# Mutating a minibinder against the ascorbate-specific PTS EIIA component

The target, from the ascorbate-specific PTS system EIIA component of Mycoplasmoidales: MTSNDLIAFHKGNISWQESIRLAVSLLVKNNIAESGLADEIIKSTLKYGPYYVIAEKVALAHTAVCEYNKKPGMSLVIFENAIKFSENQKHEVNLLFCMSAIDSDSHMGILQKFANTLSQKDIVSKILNESDKTKIYEIFKGLI

The starting design, a 79-residue minibinder: MSILLLRVLASEMYANIQEGDLKQAKRAFSEARKAGYTSEEIRRFFIQFPFENGPDEDDVKRLERMFDKVDFEAEREQQ

The two are predicted to dock like this:
């Protein structure tokens, strides 16, 4: 069984709340998180703003470690139509990652590996132009 | 040094300070220090670029208060 179930392509328009639910659903299907994680991320976003939009077109949806995190892991949903996390154009997202971590060490380890992977030259455009999930999965090997 | 790592770590500091988990906020700060950012660079980035187009003047004051309440320097002696 491959981990291709943690990467999905989405066409059409969708609210940022539903985009979070979709990304979390991939983690739930794989027993990495429970569905309540989506509600926690949405509540945090409404309270503090979309603080996890970390680069142009890229968000890493997560919150503090909570009871809904079951295993370390990450999902990715790739949106053809950008998700608007606010009226600010810089909060428009095509690559929505969602993270689950069970403790401080795994939490920080995932964040560091994520940042290193996405720091590669032209990586965002490379992913957006790729239709083969297997190739995308190889970019994130050990992370997704 | 990757600006993306600093942004991820600043996002961690923001969220954890807001939730009152100062140990996790200090850990994110320590990781930014290990990556080569000075305390001043981390503070400036935290205040000026937390969510893209920057906060307004009231948000700047709030973010300064949030950052300055935490004694990040005390964790320097930890492994």
């Amino acid at each position: 069984m491959t981990s291709n179930d943690l990467i999905a392509f989405h066409k059409g328009n969708i609210s940022w709340q539903e985009s979070i639910r979709l990304a979390v659903s991939l983690l739930v299907k794989n027993n990495i998180a429970e569905s309540g994680l989506a509600d926690e991320i949405i509540k945090s976003t409404l309270k503090y703003g979309p603080y996890y939009v970390i680069a142009e077109k890229v968000a890493l949806a997560h919150t503090a470690v909570c009871e809904y995190n079951k295993k370390p892991g990450m999902s990715l949903v790739i949106f053809e139509n950008a998700i608007k996390f606010s009226e600010n154009q810089k909060h428009e997202v095509n690559l929505l990652f969602c993270m689950s971590a069970i403790d401080s060490d795994s939490h920080m380890g995932i964040l560091q590996k994520f940042a290193n992977t996405l720091s590669q030259k032209d990586i965002v455009s490379k992913i957006l132009n790729e239709s083969d999930k297997t190739k995308i999965y190889e970019i994130f090997k050990g992370l997704i | 040094m990757s600006i993306l790592l600093l942004r991820v770590l600043a996002s961690e500091m923001y969220a954890n300070i807001q939730e009152g988990d100062l140990k996790q906020a200090k850990r994110a700060f320590s990781e930014a220090r290990k990556a080569g950012y000075t305390s001043e660079e981390i503070r400036r980035f935290f205040i000026q670029f937390p969510f893209e187009n920057g906060p307004d003047e009231d948000d700047v004051k709030r973010l300064e208060r949030m950052f300055d309440k935490v004694d990040f320097e005390a964790e320097r002696e930890q492994q």

The binder's first helix crosses a hydrophobic patch formed by target Ile54, Leu111, Phe114, Ala115 and Leu118, then passes target His62, His107, Tyr51 and Tyr48. All structures and outcomes here are computed, with no experiment behind them. Each design mutates the best binder so far, called the template.

## Glu12 to Lys, Glu52 to Tyr

Glu12 to Lys with Glu52 to Tyr presumably makes the binder far inferior to the template. Binder Glu12 hydrogen-bonds to target His62 and His107, while Glu52, in helix 3, rests against target Lys90 and His91. The mutant cannot be placed reliably, so its contacts are unknown.

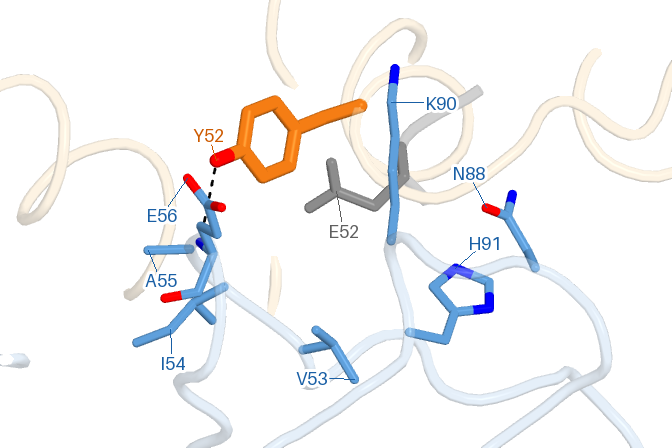
Glu52 to Tyr, with the old side chain gray, the new one orange, and target residues including Asn88, Lys90 and His91 blue. Each close-up shows one of several predicted models, with close polar atoms joined by dashes; only those that persist from model to model count as bonds in the text.

## Val8 to Ile

Grafting Val8 to Ile onto the template improves its predicted grip. This helix 1 position keeps target Ile54, Leu111 and Phe114 and now reaches Ala115. The extra carbon probably fills the hydrophobic patch better, and Ile8 is carried forward.

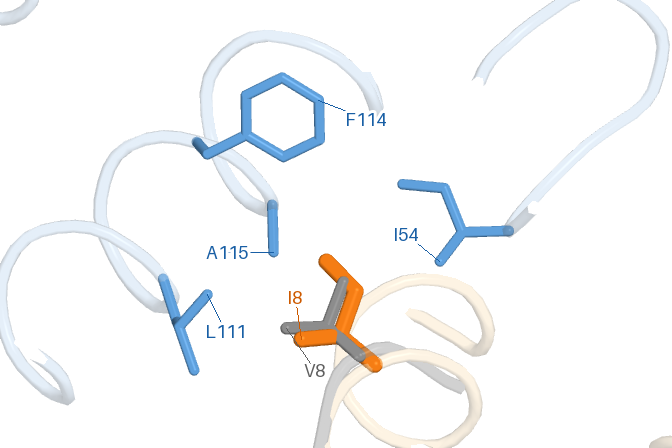
Val8 to Ile beside target Ile54, Leu111, Phe114 and Ala115.

## Ile8 to Val, Arg27 to Lys

The model suggests that Ile8 to Val with Arg27 to Lys lowers affinity. Valine gives up target Ala115, and Lys27, in helix 2, lacks arginine's salt bridge to target Asp105. Undoing the previous gain probably contributes, and the template stays.

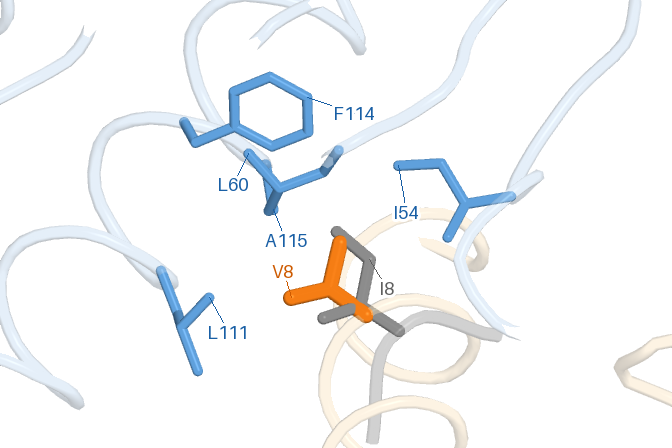
Ile8 to Val among target Ile54, Leu60, Leu111, Phe114 and Ala115.

## Leu9 to Ile, Ser11 to Trp

Leu9 to Ile with Ser11 to Trp is expected to make a far poorer binder. In helix 1, Leu9 touches target Met108 and Ser11 touches target Tyr51. No dependable pose emerges, so crowding by tryptophan is only a guess.

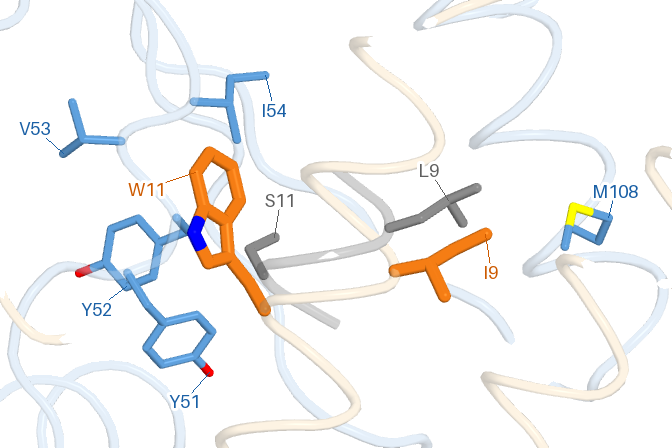
Ser11 to Trp and Leu9 to Ile near target Tyr51, Ile54 and Met108.

## Leu4 to Ile, Leu9 to Ile, Glu12 to Ser

Introducing Leu4 to Ile, Leu9 to Ile and Glu12 to Ser greatly loosens the modelled grip. Binder Leu4 normally covers target Ile54, Ala115 and Leu118, but this mutant has no trustworthy placement. Serine may be too short to reach the target histidines, though either isoleucine could share the blame.

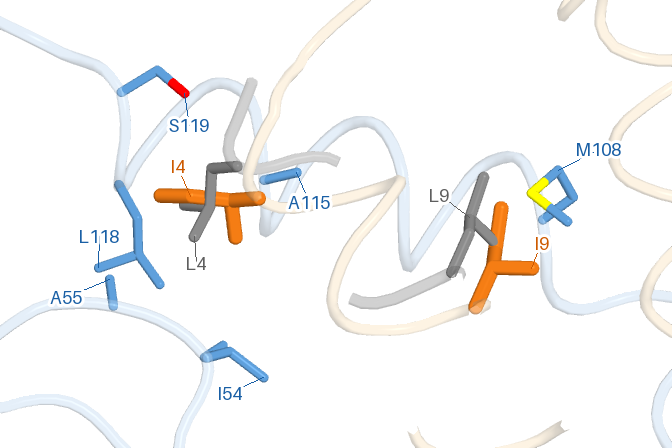
Leu4 to Ile and Leu9 to Ile near target Ile54, Met108, Ala115 and Leu118.

## Gln18 to Arg, Ala28 to Asn

The model puts affinity higher after Gln18 to Arg and Ala28 to Asn. Like glutamine, Arg18 in helix 1 lies against target Tyr48, but it adds hydrogen bonds to the target Lys47 backbone and, through its own backbone, to Tyr48. Asn28 in helix 2 makes no lasting contact, so arginine's reach is the likelier explanation, though untested alone. Both mutations join the template.

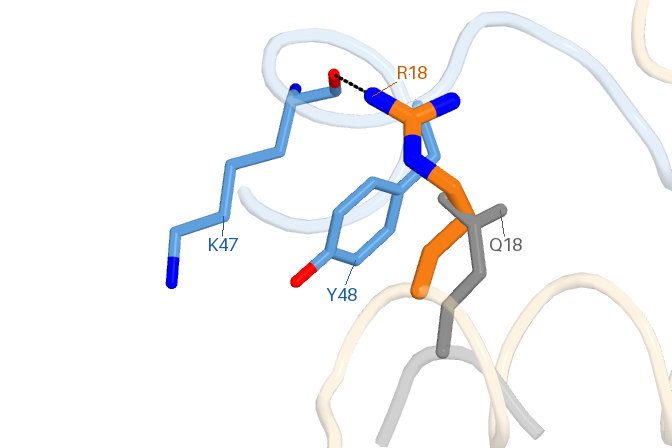
Gln18 to Arg beside target Lys47 and Tyr48.

## Glu19 to Ser, Phe49 to Met

Glu19 to Ser with Phe49 to Met is predicted to be inferior to the template. Ser19 in helix 1 still touches target Tyr48 but loses glutamate's hydrogen bond to it. In helix 3, a flexible chain replaces an aromatic ring against target Tyr51. Either change could be responsible.

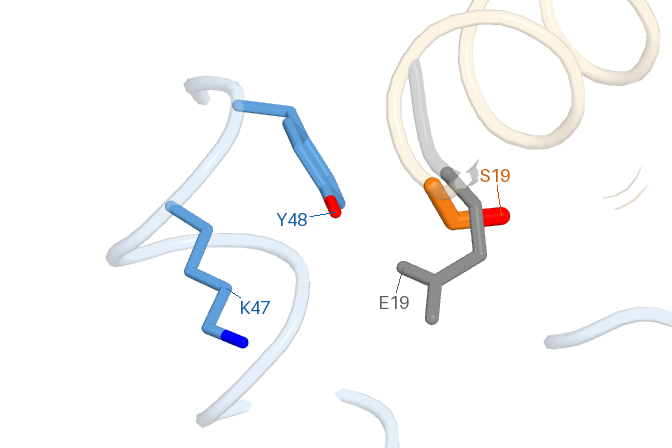
Glu19 to Ser beside target Lys47 and Tyr48.

## Ser2 to Asn, Asn53 to Met

Adding Ser2 to Asn and Asn53 to Met tightens the computed grip. Asn2, in the opening loop, keeps serine's hydrogen bond to target Ser119, adds one to Asn116 and touches Ala115. Met53 in helix 3 retains target Gly49 and Pro50 and extends to Tyr51 and His91, whose rings plausibly suit its long nonpolar chain. Both are carried forward.

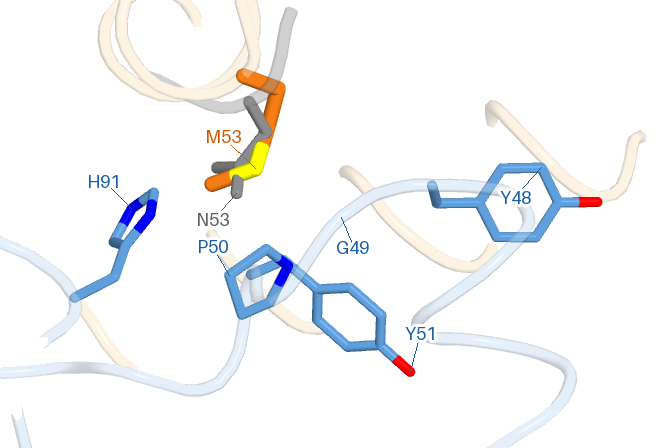
Asn53 to Met near target Gly49, Pro50, Tyr51 and His91.

## Leu9 to Phe, Ser11 to Tyr, Arg18 to Val

The model suggests that Leu9 to Phe, Ser11 to Tyr and Arg18 to Val leave affinity much lower. Phe9 trades target Met108 for Leu111, Tyr11 spreads from target Tyr51 to Tyr52 and His62, and Val18 stays on target Tyr48. These contacts do not explain the drop, though the bulky rings may disturb how helix 1 sits.

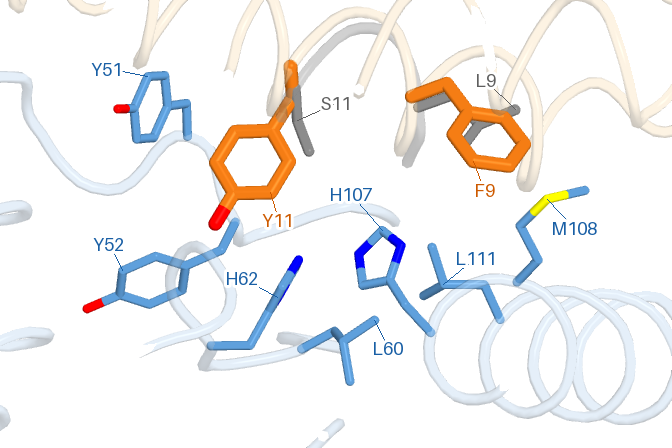
Ser11 to Tyr and Leu9 to Phe near target Tyr51, His62, Met108 and Leu111.

## Gln24 to Arg, Glu52 to Asp

Gln24 to Arg with Glu52 to Asp presumably makes the binder inferior. Position 24 in helix 2, previously free, now touches target Ala64. Asp52 turns glancing contacts into a salt bridge with target Lys90 and a backbone hydrogen bond to Asn88. Losses elsewhere, including binder Leu5 against target Ala115, may outweigh these gains.

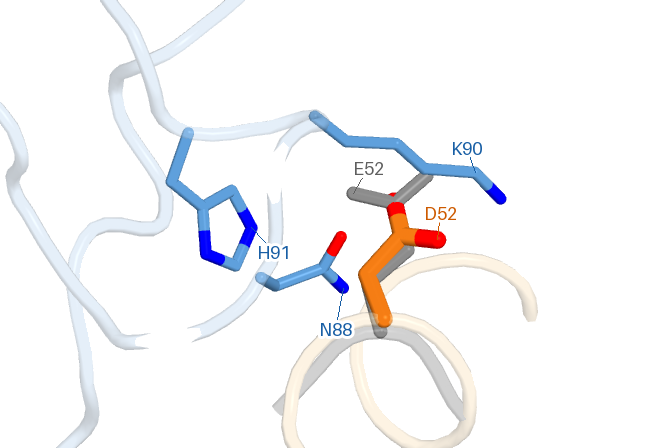
Glu52 to Asp beside target Asn88, Lys90 and His91.

## Ala15 to Val, Glu52 to Asp

Grafting on Ala15 to Val and Glu52 to Asp loosens the predicted grip. Val15 in helix 1 touches target Tyr48 as well as Tyr51, but Asp52 only grazes the target and binder Met53 loses target His91. Branched valine may fit this helical position less comfortably than alanine.

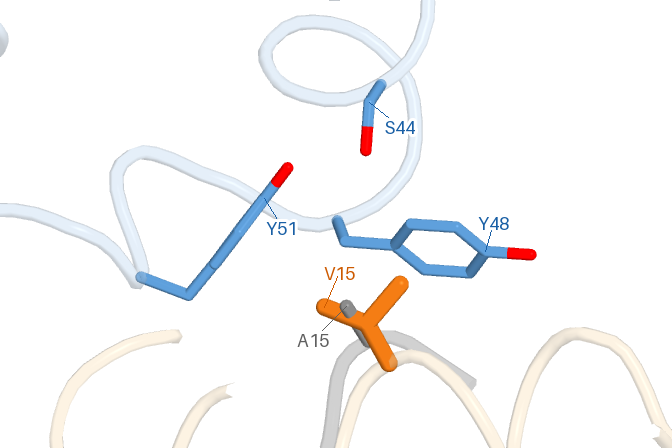
Ala15 to Val near target Ser44, Tyr48 and Tyr51.

## Gln24 to Arg, Glu31 to Asp

Computed affinity falls with Gln24 to Arg and Glu31 to Asp. In helix 2, Arg24 gains a hydrogen bond to the target Ala64 backbone, and Asp31 settles against target Met108, which glutamate only brushed. The contacts offer no clear cause, but this second setback casts suspicion on Arg24.

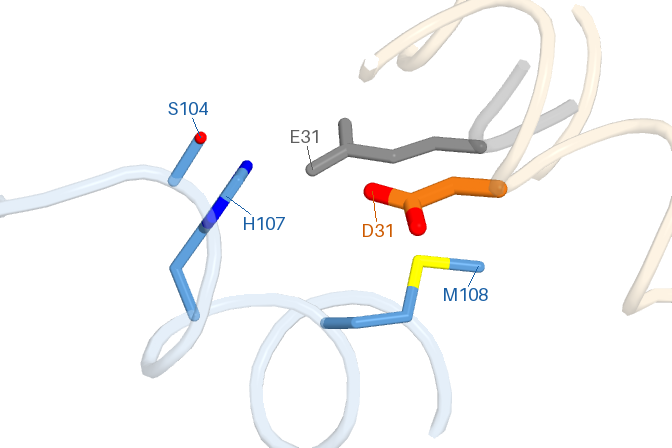
Glu31 to Asp near target Ser104, His107 and Met108.

## Ser11 to Arg, Glu12 to Lys, Glu19 to Tyr

Ser11 to Arg, Glu12 to Lys and Glu19 to Tyr are expected to make the binder far inferior. Arg11 bonds to the target Val53 backbone, Tyr19 lies on target Lys47 and Tyr48, and Lys12 still bonds to the target histidines. Binder Ile8, however, loses target Leu60. Added bulk and positive charge may suit this surface poorly even when hydrogen bonds form.

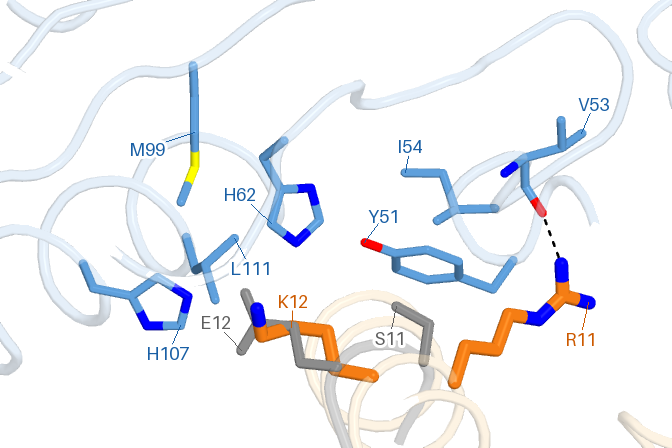
Glu12 to Lys and Ser11 to Arg near target Tyr51, Val53, His62 and His107.

## Glu31 to Met, Glu52 to Lys

Introducing Glu31 to Met and Glu52 to Lys sharply weakens the modelled grip. Met31 rests on target Met108, while Lys52 leaves target Asn88 and His91, and binder Met53 loses target Gly49 and Pro50. Repulsion from target Lys90 is a plausible cause.

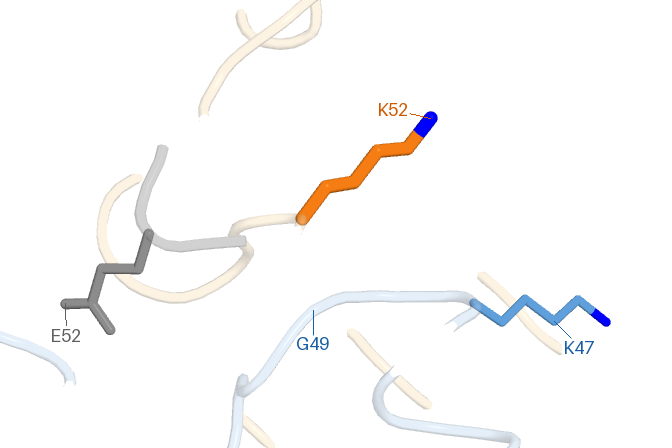
Glu52 to Lys near target Lys47 and Gly49, with the old binder laid onto the new pose.

## Asn2 to Leu, Leu4 to Asp

The model suggests that Asn2 to Leu with Leu4 to Asp leaves affinity far lower. Leu2 forfeits the hydrogen bonds to target Asn116 and Ser119, and Asp4 abandons target Ile54 and Leu118. Both look mismatched: a nonpolar group loses polar partners, and a charge faces a hydrophobic patch.

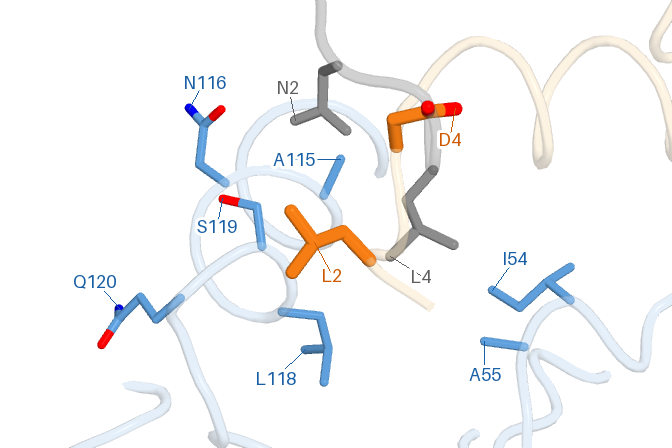
Leu4 to Asp and Asn2 to Leu near target Ile54, Asn116, Leu118 and Ser119.

## Glu31 to Asp, Glu40 to Arg

Glu31 to Asp with Glu40 to Arg is predicted to be about on par with the template. Position 31 only skims the target either way, and position 40 in helix 3 makes no steady contact, which probably explains the tolerance. Neither mutation is kept.

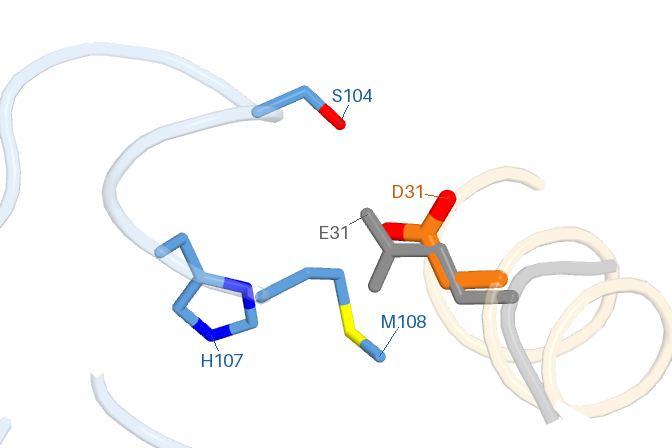
Glu31 to Asp beside target Ser104, His107 and Met108.

## Glu19 to Ala, Glu52 to Asp, Pro55 to Arg

Grafting Glu19 to Ala, Glu52 to Asp and Pro55 to Arg onto the template improves its predicted grip. Ala19 touches target Tyr48 without the old hydrogen bond, so that bond appears dispensable. Asp52 forms a salt bridge with target Lys90 and a backbone hydrogen bond to Asn88, while binder Arg18 regains the target Lys47 backbone. Loop position 55 still has no steady partner. Since Asp52 also appears in poorer designs, credit belongs to the combination, which is kept.

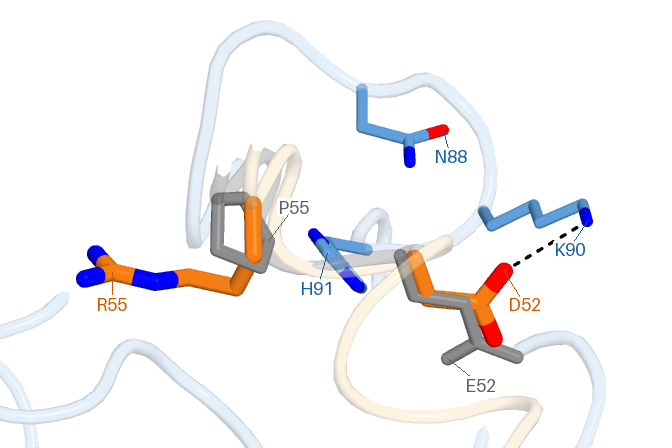
Glu52 to Asp and Pro55 to Arg with target Asn88, Lys90 and His91.

## The final design

This last template is the best overall, with a confidently modelled interface and far better predicted binding than the start. It carries Asn2, Ile8, Arg18, Ala19, Asn28, Asp52, Met53 and Arg55.

Its sequence: MNILLLRILASEMYANIRAGDLKQAKRNFSEARKAGYTSEEIRRFFIQFPFDMGRDEDDVKRLERMFDKVDFEAEREQQ

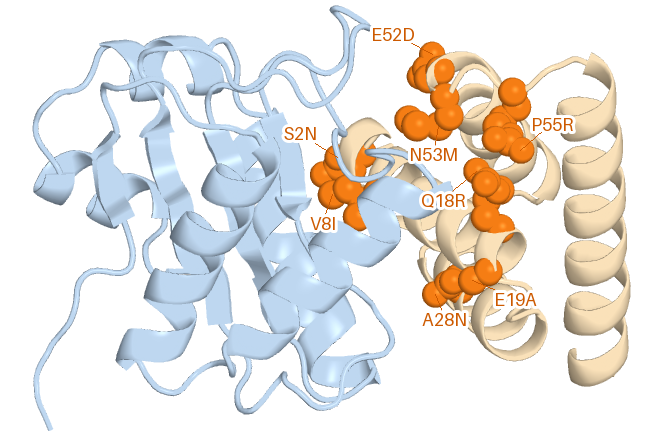
The final complex, with the target pale blue, the binder pale orange and side chains that differ from the start as orange spheres.

## What this target wants

The predictions favor aliphatic side chains on the target's hydrophobic patch: leucine at binder positions 4 and 5, and isoleucine at 8, the only gain tested alone. They favor Leu9 on target Met108, small Ser11 and Ala15 against target Tyr51, and Phe49 and Met53 reaching that same ring from helix 3.

The preferred polar contacts pair binder Asn2 with target Asn116 and Ser119, Glu12 with target His62 and His107, Arg18 with the target Lys47 backbone, and an acidic residue at 52 with target Lys90.

They disfavor bulk at binder position 11, lysine at 12 or 52, serine at 12, aspartate at 4 and arginine at 24, though each warning rests on combined mutations. Extra contacts alone do not ensure better predicted binding, so check what a mutation displaces as well as what it adds.